Interviewer: The target is acyl carrier protein from Bacillota: MLAKLKEIIASIMKIDVSGITEASRLKEDLKADSLDKINMLMALEEAYDIEMDEDEALAFKTVGDVVEYLAKEL

The starting nanobody is: QVQLVESGGGLVQAGGSLRLSCAASGSTFSIRFLGWYRQAPGKERELVAAILVGLGESYYADSVKGRFTISRDNAKNTVYLQMNSLKPEDTAVYYCAARLSRTTGLYWGQGTQVTVSS

The two are predicted to dock like this:
């Protein structure tokens, strides 16, 4: 799950994802802005064929928050 | 199904303004996402402004924040992108995109060219 998520982040953010852990912070560590989060939301919905809750998705703080959400949905 | 048609592109000098329009038709009541993307020559298409309809909030790329404004006129089923303080790097084909409830893909318009001369 984390490996696939890192591939999605790499395609959107064009950053080196090798150092990313579940503790990595989306804004502070990955420098994700609001549109980066929206792009990630849409990419996750496509990759997993789900419809995510937008309020919850925009409230994610860490990579671990994303992993936890997907673990519940899948 | 929705159809999207962009208009309002053209040639403008740096510092100038343009307003793009995107007329939507079809199942417009199901729209949950509206976005403006752009694609400069040799670059990938990138999202520059978005409306999440459920939240009623607008979002912008840092490169256009404070200069571009996305808006929607529900009575006309039209989305606008007001572009102010235009720069040569804003030169691109601009695309309107929409996503409907219970779908995962985007519907796209044909694009409208914006050219900003120095």
């Amino acid at each position: 799950m984390l490996a696939k998520l890192k591939e999605i982040i790499a395609s959107i953010m064009k950053i080196d994802v090798s150092g990313i852990t579940e503790a990595s912070r989306l804004k502070e560590d990955l420098k994700a802005d609001s549109l980066d989060k929206i792009n990630m939301l849409m990419a996750l919905e496509e990759a997993y064929d789900i419809e995510m809750d937008e309020d919850e998705a925009l409230a994610f703080k860490t990579v671990g928050d994303v992993v936890e959400y997907l673990a519940k949905e899948l | 199904q929705v159809q999207l048609v962009e208009s309002g592109g053209g040639l403008v000098q740096a510092g100038g303004s343009l307003r793009l329009s995107c007329a939507a038709s079809g199942s417009t009541f199901s729209i949950r996402f509206l976005g403006w993307y752009r694609q400069a020559p040799g670059k990938e298409r990138e999202l520059v402004a978005a409306i999440l309809v459920g939240l009623g909030e607008s979002y912008y790329a840092d490169s256009v924040k404070g200069r571009f404004t996305i808006s929607r006129d529900n009575a006309k089923n039209t989305v606008y992108l007001q572009m102010n303080s235009l720069k040569p790097e804003d030169t691109a084909v601009y695309y309107c995109a929409a996503r409907l409830s219970r779908t995962t893909g985007l519907y796209w318009g044909q694009g409208t060219q914006v050219t900003v001369s120095s």

Designer: Every structure and binding outcome here is computed, and none is measured.

Interviewer: The first trial is Phe33Met + Tyr59Trp, numbering the nanobody sequentially. Its Phe33 rests on target Met42, and its Tyr59 on target Ser34, Ile38 and Leu58. Does this gain affinity?

Designer: No, predicted affinity falls sharply, and no reliable binding arrangement emerges. Tryptophan may be too bulky there, or methionine too flexible, but the mutations cannot be separated.

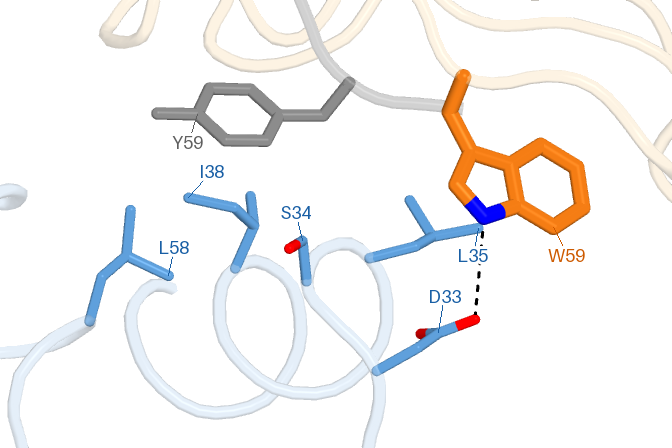
Tyr59Trp near target Ser34, Ile38 and Leu58, with the old side chain gray, the new one orange and target residues blue. The close-ups each come from a single predicted structure, whose polar contacts are dashed; the discussion ignores those that don't recur across predictions.

Interviewer: Suppose Leu52Trp + Arg102Tyr were present. Leu52 lies against target Ile38, Glu54 and Leu58, and Arg102 has a backbone hydrogen bond with target Glu51. Would this be a poorer binder?

Designer: Yes, a much poorer one in the prediction, with its placement uncertain. Two large rings might crowd the interface, though no contacts confirm that.

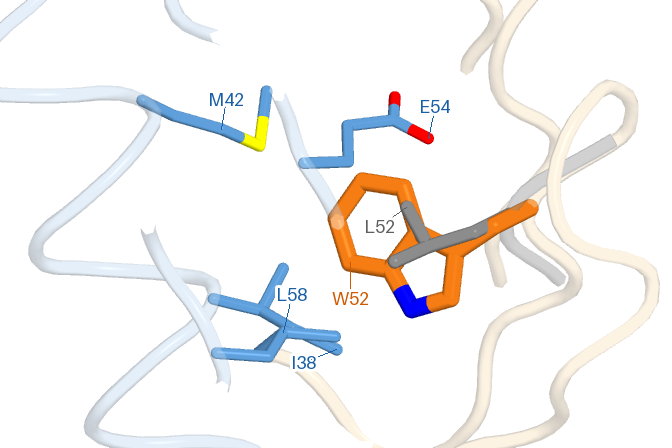
Leu52Trp, laid onto the parent's pose, near target Ile38, Glu54 and Leu58.

Interviewer: Arg32 forms salt bridges with target Glu45, Glu51 and Glu54, while Tyr59 covers Ile38 and its neighbors. Does binding get worse or better with Arg32Ala + Tyr59Leu?

Designer: Far worse, the prediction says, with no dependable pose. Alanine cannot pair with those glutamates, which makes it the likelier cause.

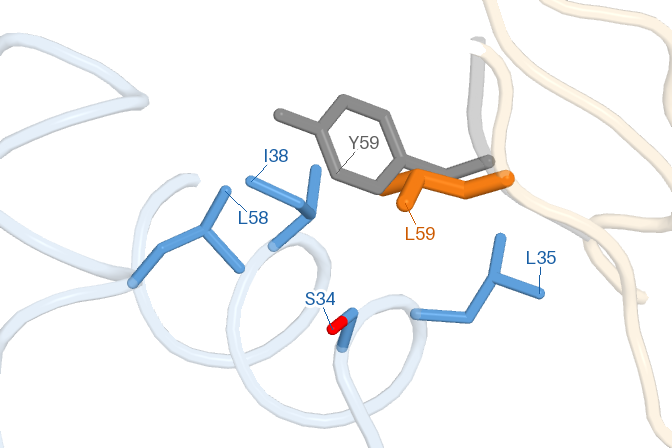
Tyr59Leu beside target Ser34, Leu35, Ile38 and Leu58.

Interviewer: Arg32Thr + Tyr59Phe + Thr104Val changes those same positions, plus a threonine that grazes target Glu45, Asp49 and Ile50. Does affinity rise?

Designer: No, computed affinity drops, and the pose is unresolved. Phenylalanine keeps the ring, so I suspect the lost arginine charge, although valine could contribute.

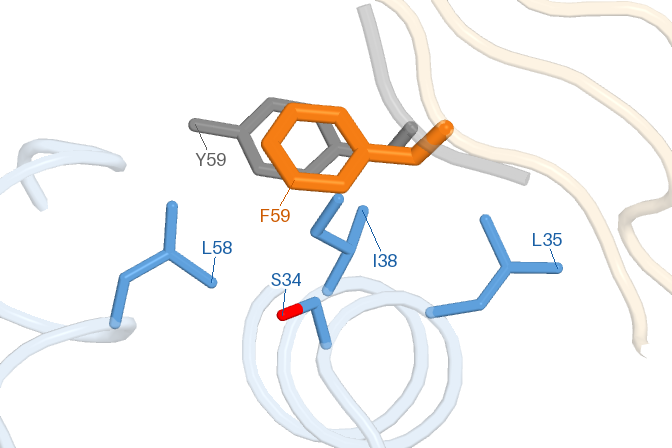
Tyr59Phe beside target Ser34, Leu35, Ile38 and Leu58.

Interviewer: Suppose we had Tyr59Phe + Arg99Gly, where Arg99 has a salt bridge to target Glu45. Would binding suffer?

Designer: No, it is predicted to be about as good as before. Phe59 keeps the tyrosine's contacts, Gly99 makes no lasting ones, and Arg32 gains a hydrogen bond to the target's Met52 backbone. Both the hydroxyl and the Arg99 bridge look dispensable.

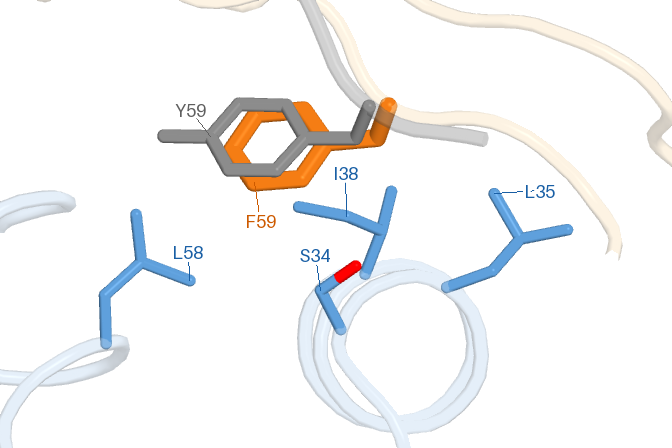
Tyr59Phe against target Ser34, Ile38 and Leu58.

Interviewer: Leu55 only brushes target Glu54, Asp55 and Leu58. Tyr59 still covers Ile38, and Arg102 bonds to Glu51. Is Leu55Pro + Tyr59Asp + Arg102Leu worse or better?

Designer: Worse, most likely, as the model finds no convincing complex. Aspartate would put a charge against a greasy patch, and proline might distort CDR2.

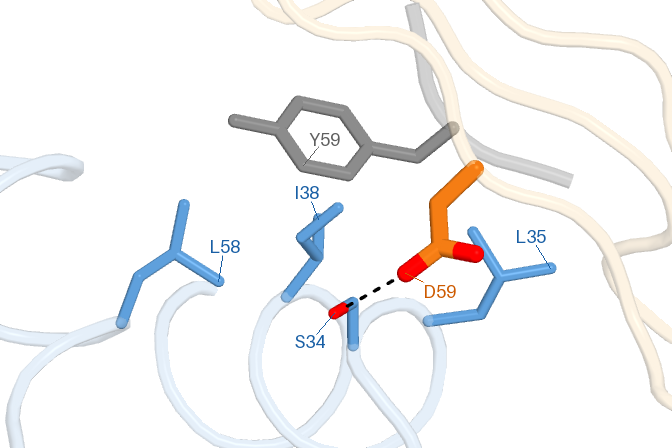
Tyr59Asp near target Ser34, Leu35, Ile38 and Leu58.

Interviewer: Arg32Asp + Leu52Ala + Leu55Thr replaces the glutamate-binding arginine and both leucines near target Leu58. Is that a gain in affinity?

Designer: No, a large predicted loss, without a trustworthy pose. Aspartate probably repels the glutamates that arginine attracts, and the smaller side chains offer less hydrophobic surface.

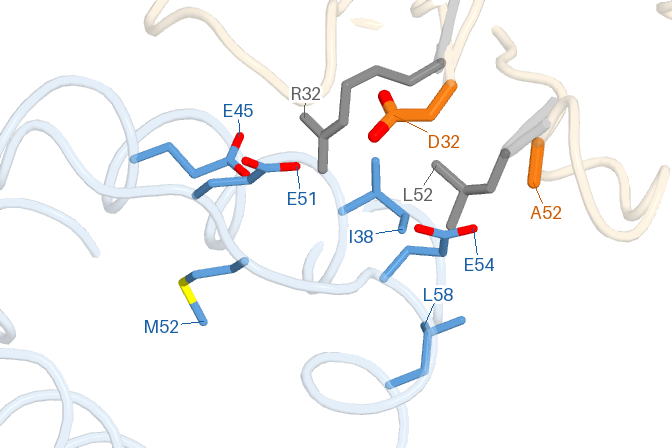
Arg32Asp and Leu52Ala near target Ile38, Glu45, Glu51, Glu54 and Leu58.

Interviewer: Suppose Arg32Gln + Gly54Asp + Thr104Val were present. Arg32 has its salt bridges, Gly54 skims target Glu54, and Thr104 skims target Asp49 and its neighbors. A poorer binder?

Designer: Yes, a poorer one is expected, and its position is unclear. Glutamine can hydrogen-bond but lacks charge, while the new aspartate may be unwelcome near a glutamate.

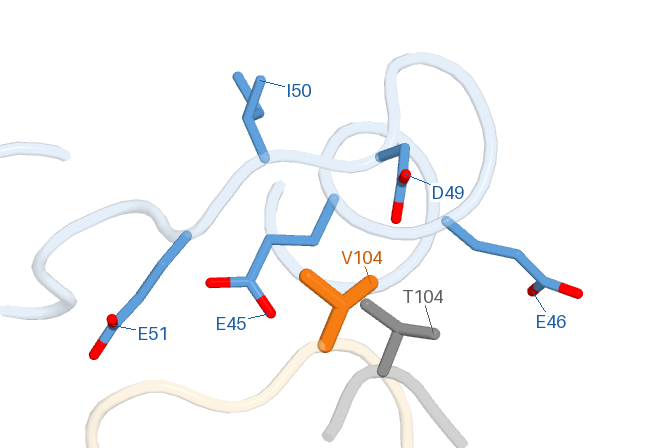
Thr104Val near target Glu45, Asp49, Ile50 and Glu51.

Interviewer: Phe33 touches target Met42, Leu52 touches Ile38, Glu54 and Leu58, and Arg102 bonds to Glu51. Which way does binding go with Phe33Tyr + Leu52Ser + Arg102Thr?

Designer: Most likely neither way, by the prediction. Tyr33 spreads over target Ile38, Leu41 and Met42, and both it and Ser52 hydrogen-bond to target Glu54. Thr102 holds no steady contact, and Arg32 loses its Glu54 bridge. Gains and losses seem to cancel.

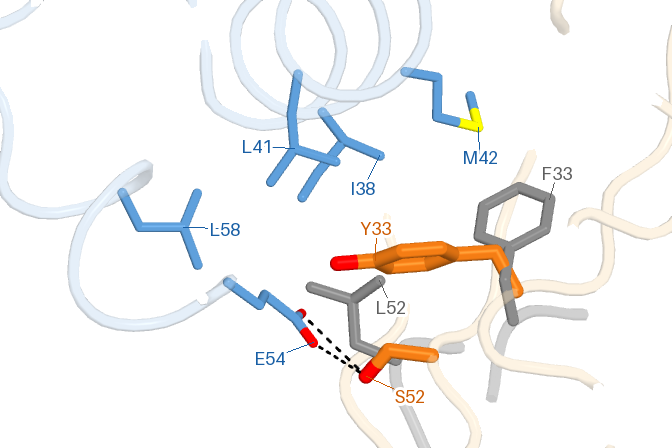
Phe33Tyr and Leu52Ser with target Ile38, Leu41, Met42 and Glu54.

Interviewer: Arg99Ile + Arg102Gly replaces the arginines that contact target Glu45 and Glu51. Does it raise affinity?

Designer: Yes, predicted affinity improves, and this becomes the parent. Ile99 settles on target Met42, while Gly102 keeps the backbone bond to Glu51, which needs no side chain. Arg32's Glu54 bridge and Leu106's Met42 contact are lost. Since glycine at 99 brought no gain, isoleucine's hydrophobic contact may be what helps, though neither mutation is isolated.

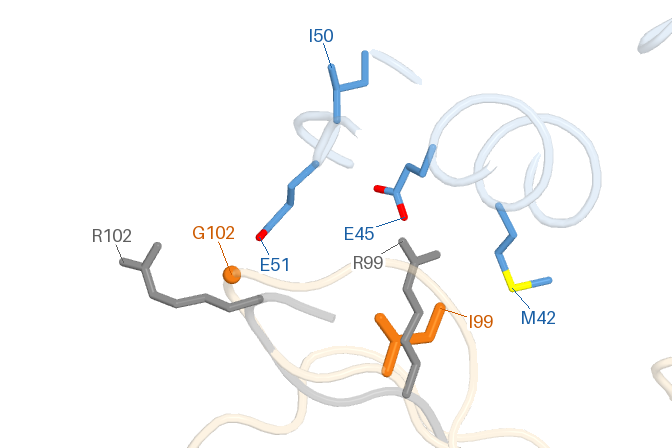
Arg99Ile and Arg102Gly with target Met42, Glu45 and Glu51.

Interviewer: Suppose we add Phe33Val + Leu52Tyr + Leu55Met. Phe33 sits on target Met42, Leu52 on Ile38, Glu54 and Leu58, and Leu55 on Glu54. Would binding weaken?

Designer: No, modelled binding is about the same. Val33 meets target Glu54, Tyr52 hydrogen-bonds to target Asp55, and Met55 hardly makes contact. Arg32 trades Glu45 for Glu54. The new polar bonding may offset the hydrophobic contacts given up.

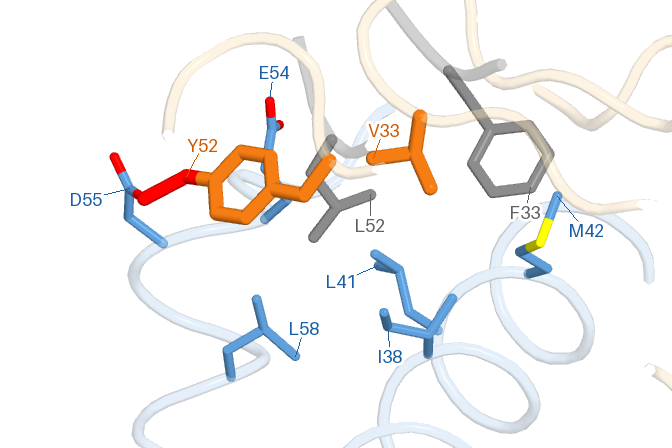
Leu52Tyr and Phe33Val near target Met42, Glu54, Asp55 and Leu58.

Interviewer: In the parent, Leu55 leans on target Glu54, and Thr104 on target Glu45 and Ile50. Is Leu55Ile + Thr104Pro worse or better?

Designer: Worse, according to the model. Pro104 lies against target Ile50 and Glu51, while Ile55 scarcely reaches the target. Arg32 again swaps Glu45 for Glu54, and Leu52 leaves Ile38. With gains elsewhere too, the contacts don't clearly explain the drop.

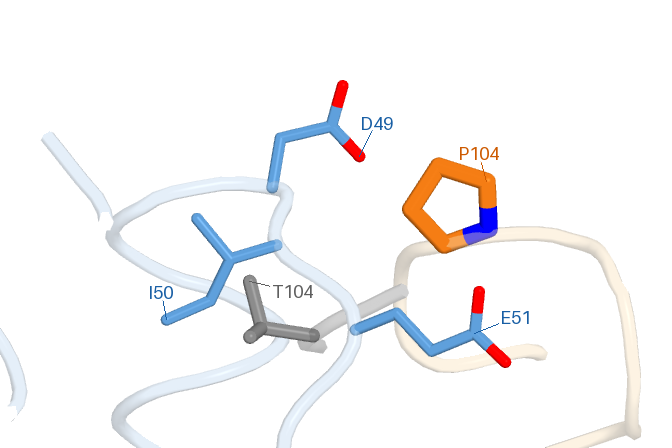
Thr104Pro near target Asp49, Ile50 and Glu51, with the parent laid onto the new pose.

Interviewer: Arg32 now bridges target Glu45 and Glu51, and Ser101 grazes Glu51. Does Arg32Lys + Ser101Arg gain affinity?

Designer: No, computed affinity falls steeply, and no credible pose remains. Positive charge alone seems insufficient. Lysine may fail to span several partners as arginine's broad tip can, or Arg101 may not fit.

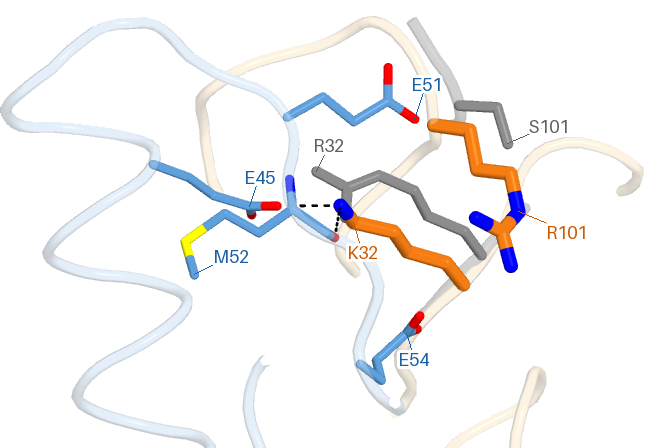
Arg32Lys and Ser101Arg near target Glu45, Glu51 and Glu54.

Interviewer: Suppose Phe33Ile + Ser101Thr were present, with Phe33 on target Met42 and Ser101 at the edge of Glu51. Would the binder be poorer?

Designer: No, it is predicted to be better, and becomes the parent. Ile33 touches target Leu41 as well as Met42, while Thr101 has no consistent partner. Arg32 regains Glu54 and framework Tyr37 hydrogen-bonds to target Asn39, although Gly102 loses its Glu51 bond. Isoleucine plausibly fits this hydrophobic helix face more snugly, but threonine could help indirectly.

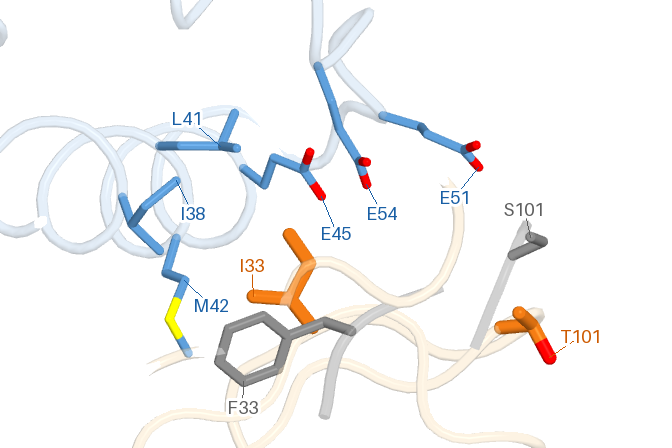
Phe33Ile and Ser101Thr near target Leu41, Met42 and Glu51.

Interviewer: Leu55 now contacts target Asp55, Thr104 target Asp49, and Leu106 target Glu46. Is binding worse or better with Leu55Asp + Thr104Pro + Leu106Pro?

Designer: Better, the prediction indicates, so all three carry forward. Pro104 fits against target Asp49, Ile50 and Glu51, and Pro106 against Met42 and Glu46. The binder's Asp55 makes no steady contact. The prolines may stiffen CDR3 in a useful shape, but Pro104 also appeared in a weaker variant, so context seems to matter.

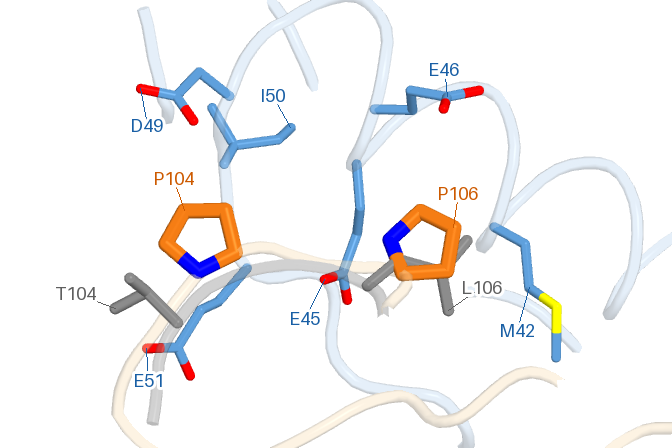
Thr104Pro and Leu106Pro near target Met42, Glu46, Asp49, Ile50 and Glu51, with the preceding parent laid onto the new pose.

Interviewer: In this parent, Leu52 lightly touches target Ile38, Glu54 and Leu58, Gly102 again bonds to Glu51, and Pro104 covers Asp49, Ile50 and Glu51. Does Leu52Gly + Gly102Glu + Pro104His increase affinity?

Designer: No, predicted affinity is greatly reduced. Gly52 only grazes target Glu54, and His104 keeps Asp49 and Ile50 but not Glu51. Both Glu102 and neighboring Thr103 are left without their backbone bonds to Glu51. Repulsion between the glutamates and a looser loop are plausible causes.

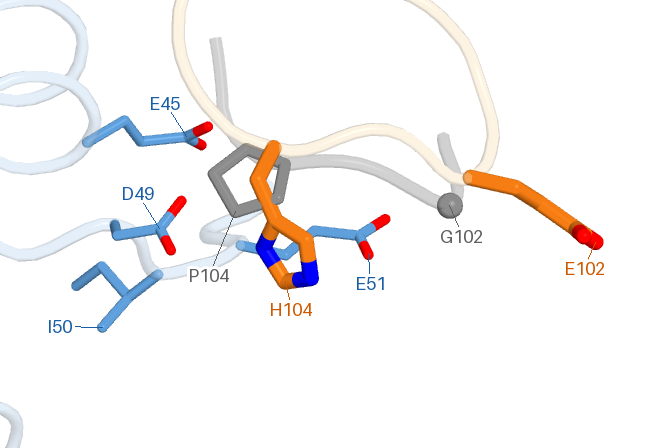
Pro104His and Gly102Glu near target Asp49, Ile50 and Glu51.

Interviewer: Suppose Leu34Val + Tyr59Leu were present. Leu34 has no regular target contact, and Tyr59 rests on target Ser34, Leu35 and Ile38. Would binding be poorer?

Designer: No, it is modelled as better, and both mutations stay. Leu59 keeps target Ser34 and Leu35, Ile33 picks up Ile38, and framework Glu44 hydrogen-bonds to target Ser11. Val34 remains off the interface, so any effect is presumably indirect. Leucine's acceptance here also points toward Arg32Ala as the trouble in the third trial, though the parent differs.

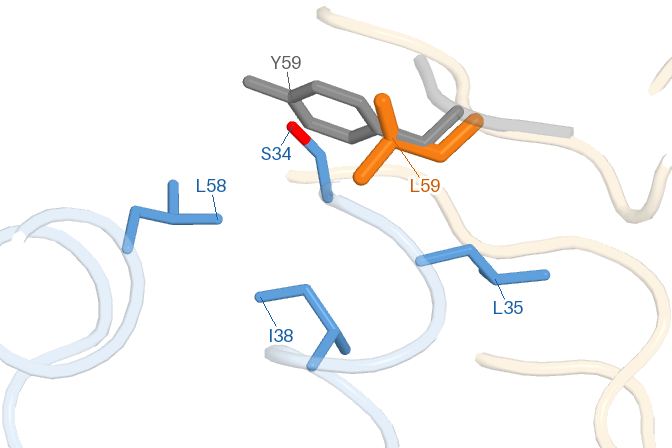
Tyr59Leu with target Ser34, Leu35 and Ile38.

Interviewer: Which design is best overall?

Designer: That last one, predicted to bind far better than the start, with a confidently modelled interface: QVQLVESGGGLVQAGGSLRLSCAASGSTFSIRIVGWYRQAPGKERELVAAILVGDGESLYADSVKGRFTISRDNAKNTVYLQMNSLKPEDTAVYYCAAILTGTPGPYWGQGTQVTVSS

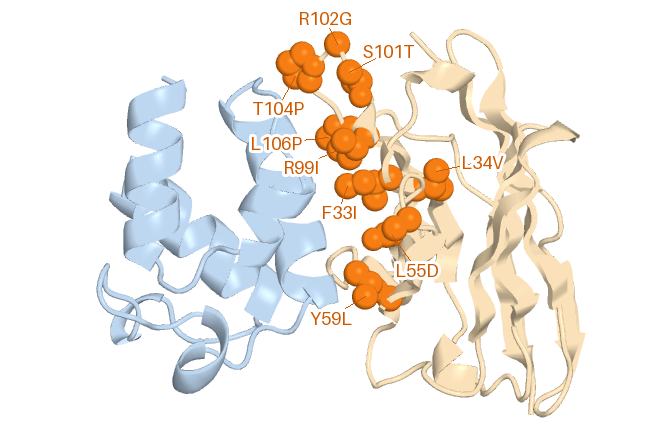
The final complex, with the target pale blue, the binder pale orange and side chains that differ from the start as orange spheres.

Interviewer: What does this target want from a binder?

Designer: The predictions favor hydrophobic cover for the helix carrying target Leu35, Ile38, Leu41 and Met42. The binder supplies it with isoleucines at 33 and 99 and leucines at 47, 52 and 59, while Tyr37 hydrogen-bonds to target Asn39.

For the acidic region alongside, they favor arginine at 32, bridging target Glu45 and Glu54 and bonding to the Met52 backbone. Every variant replacing it fares worse, though always with other mutations. The arginines at 99 and 102 appear unnecessary. CDR3 does well with glycine at 102 and prolines at 104 and 106, with backbone bonds reaching target Glu45, Glu46 and Glu51, and framework Trp108 also bonding to Glu46.

Acidic residues at 32, 54, 59 or 102, and tryptophan at 52 or 59, appear only in variants predicted to bind worse, so they look best avoided. Aspartate seems acceptable at 55, where it stays clear of the target.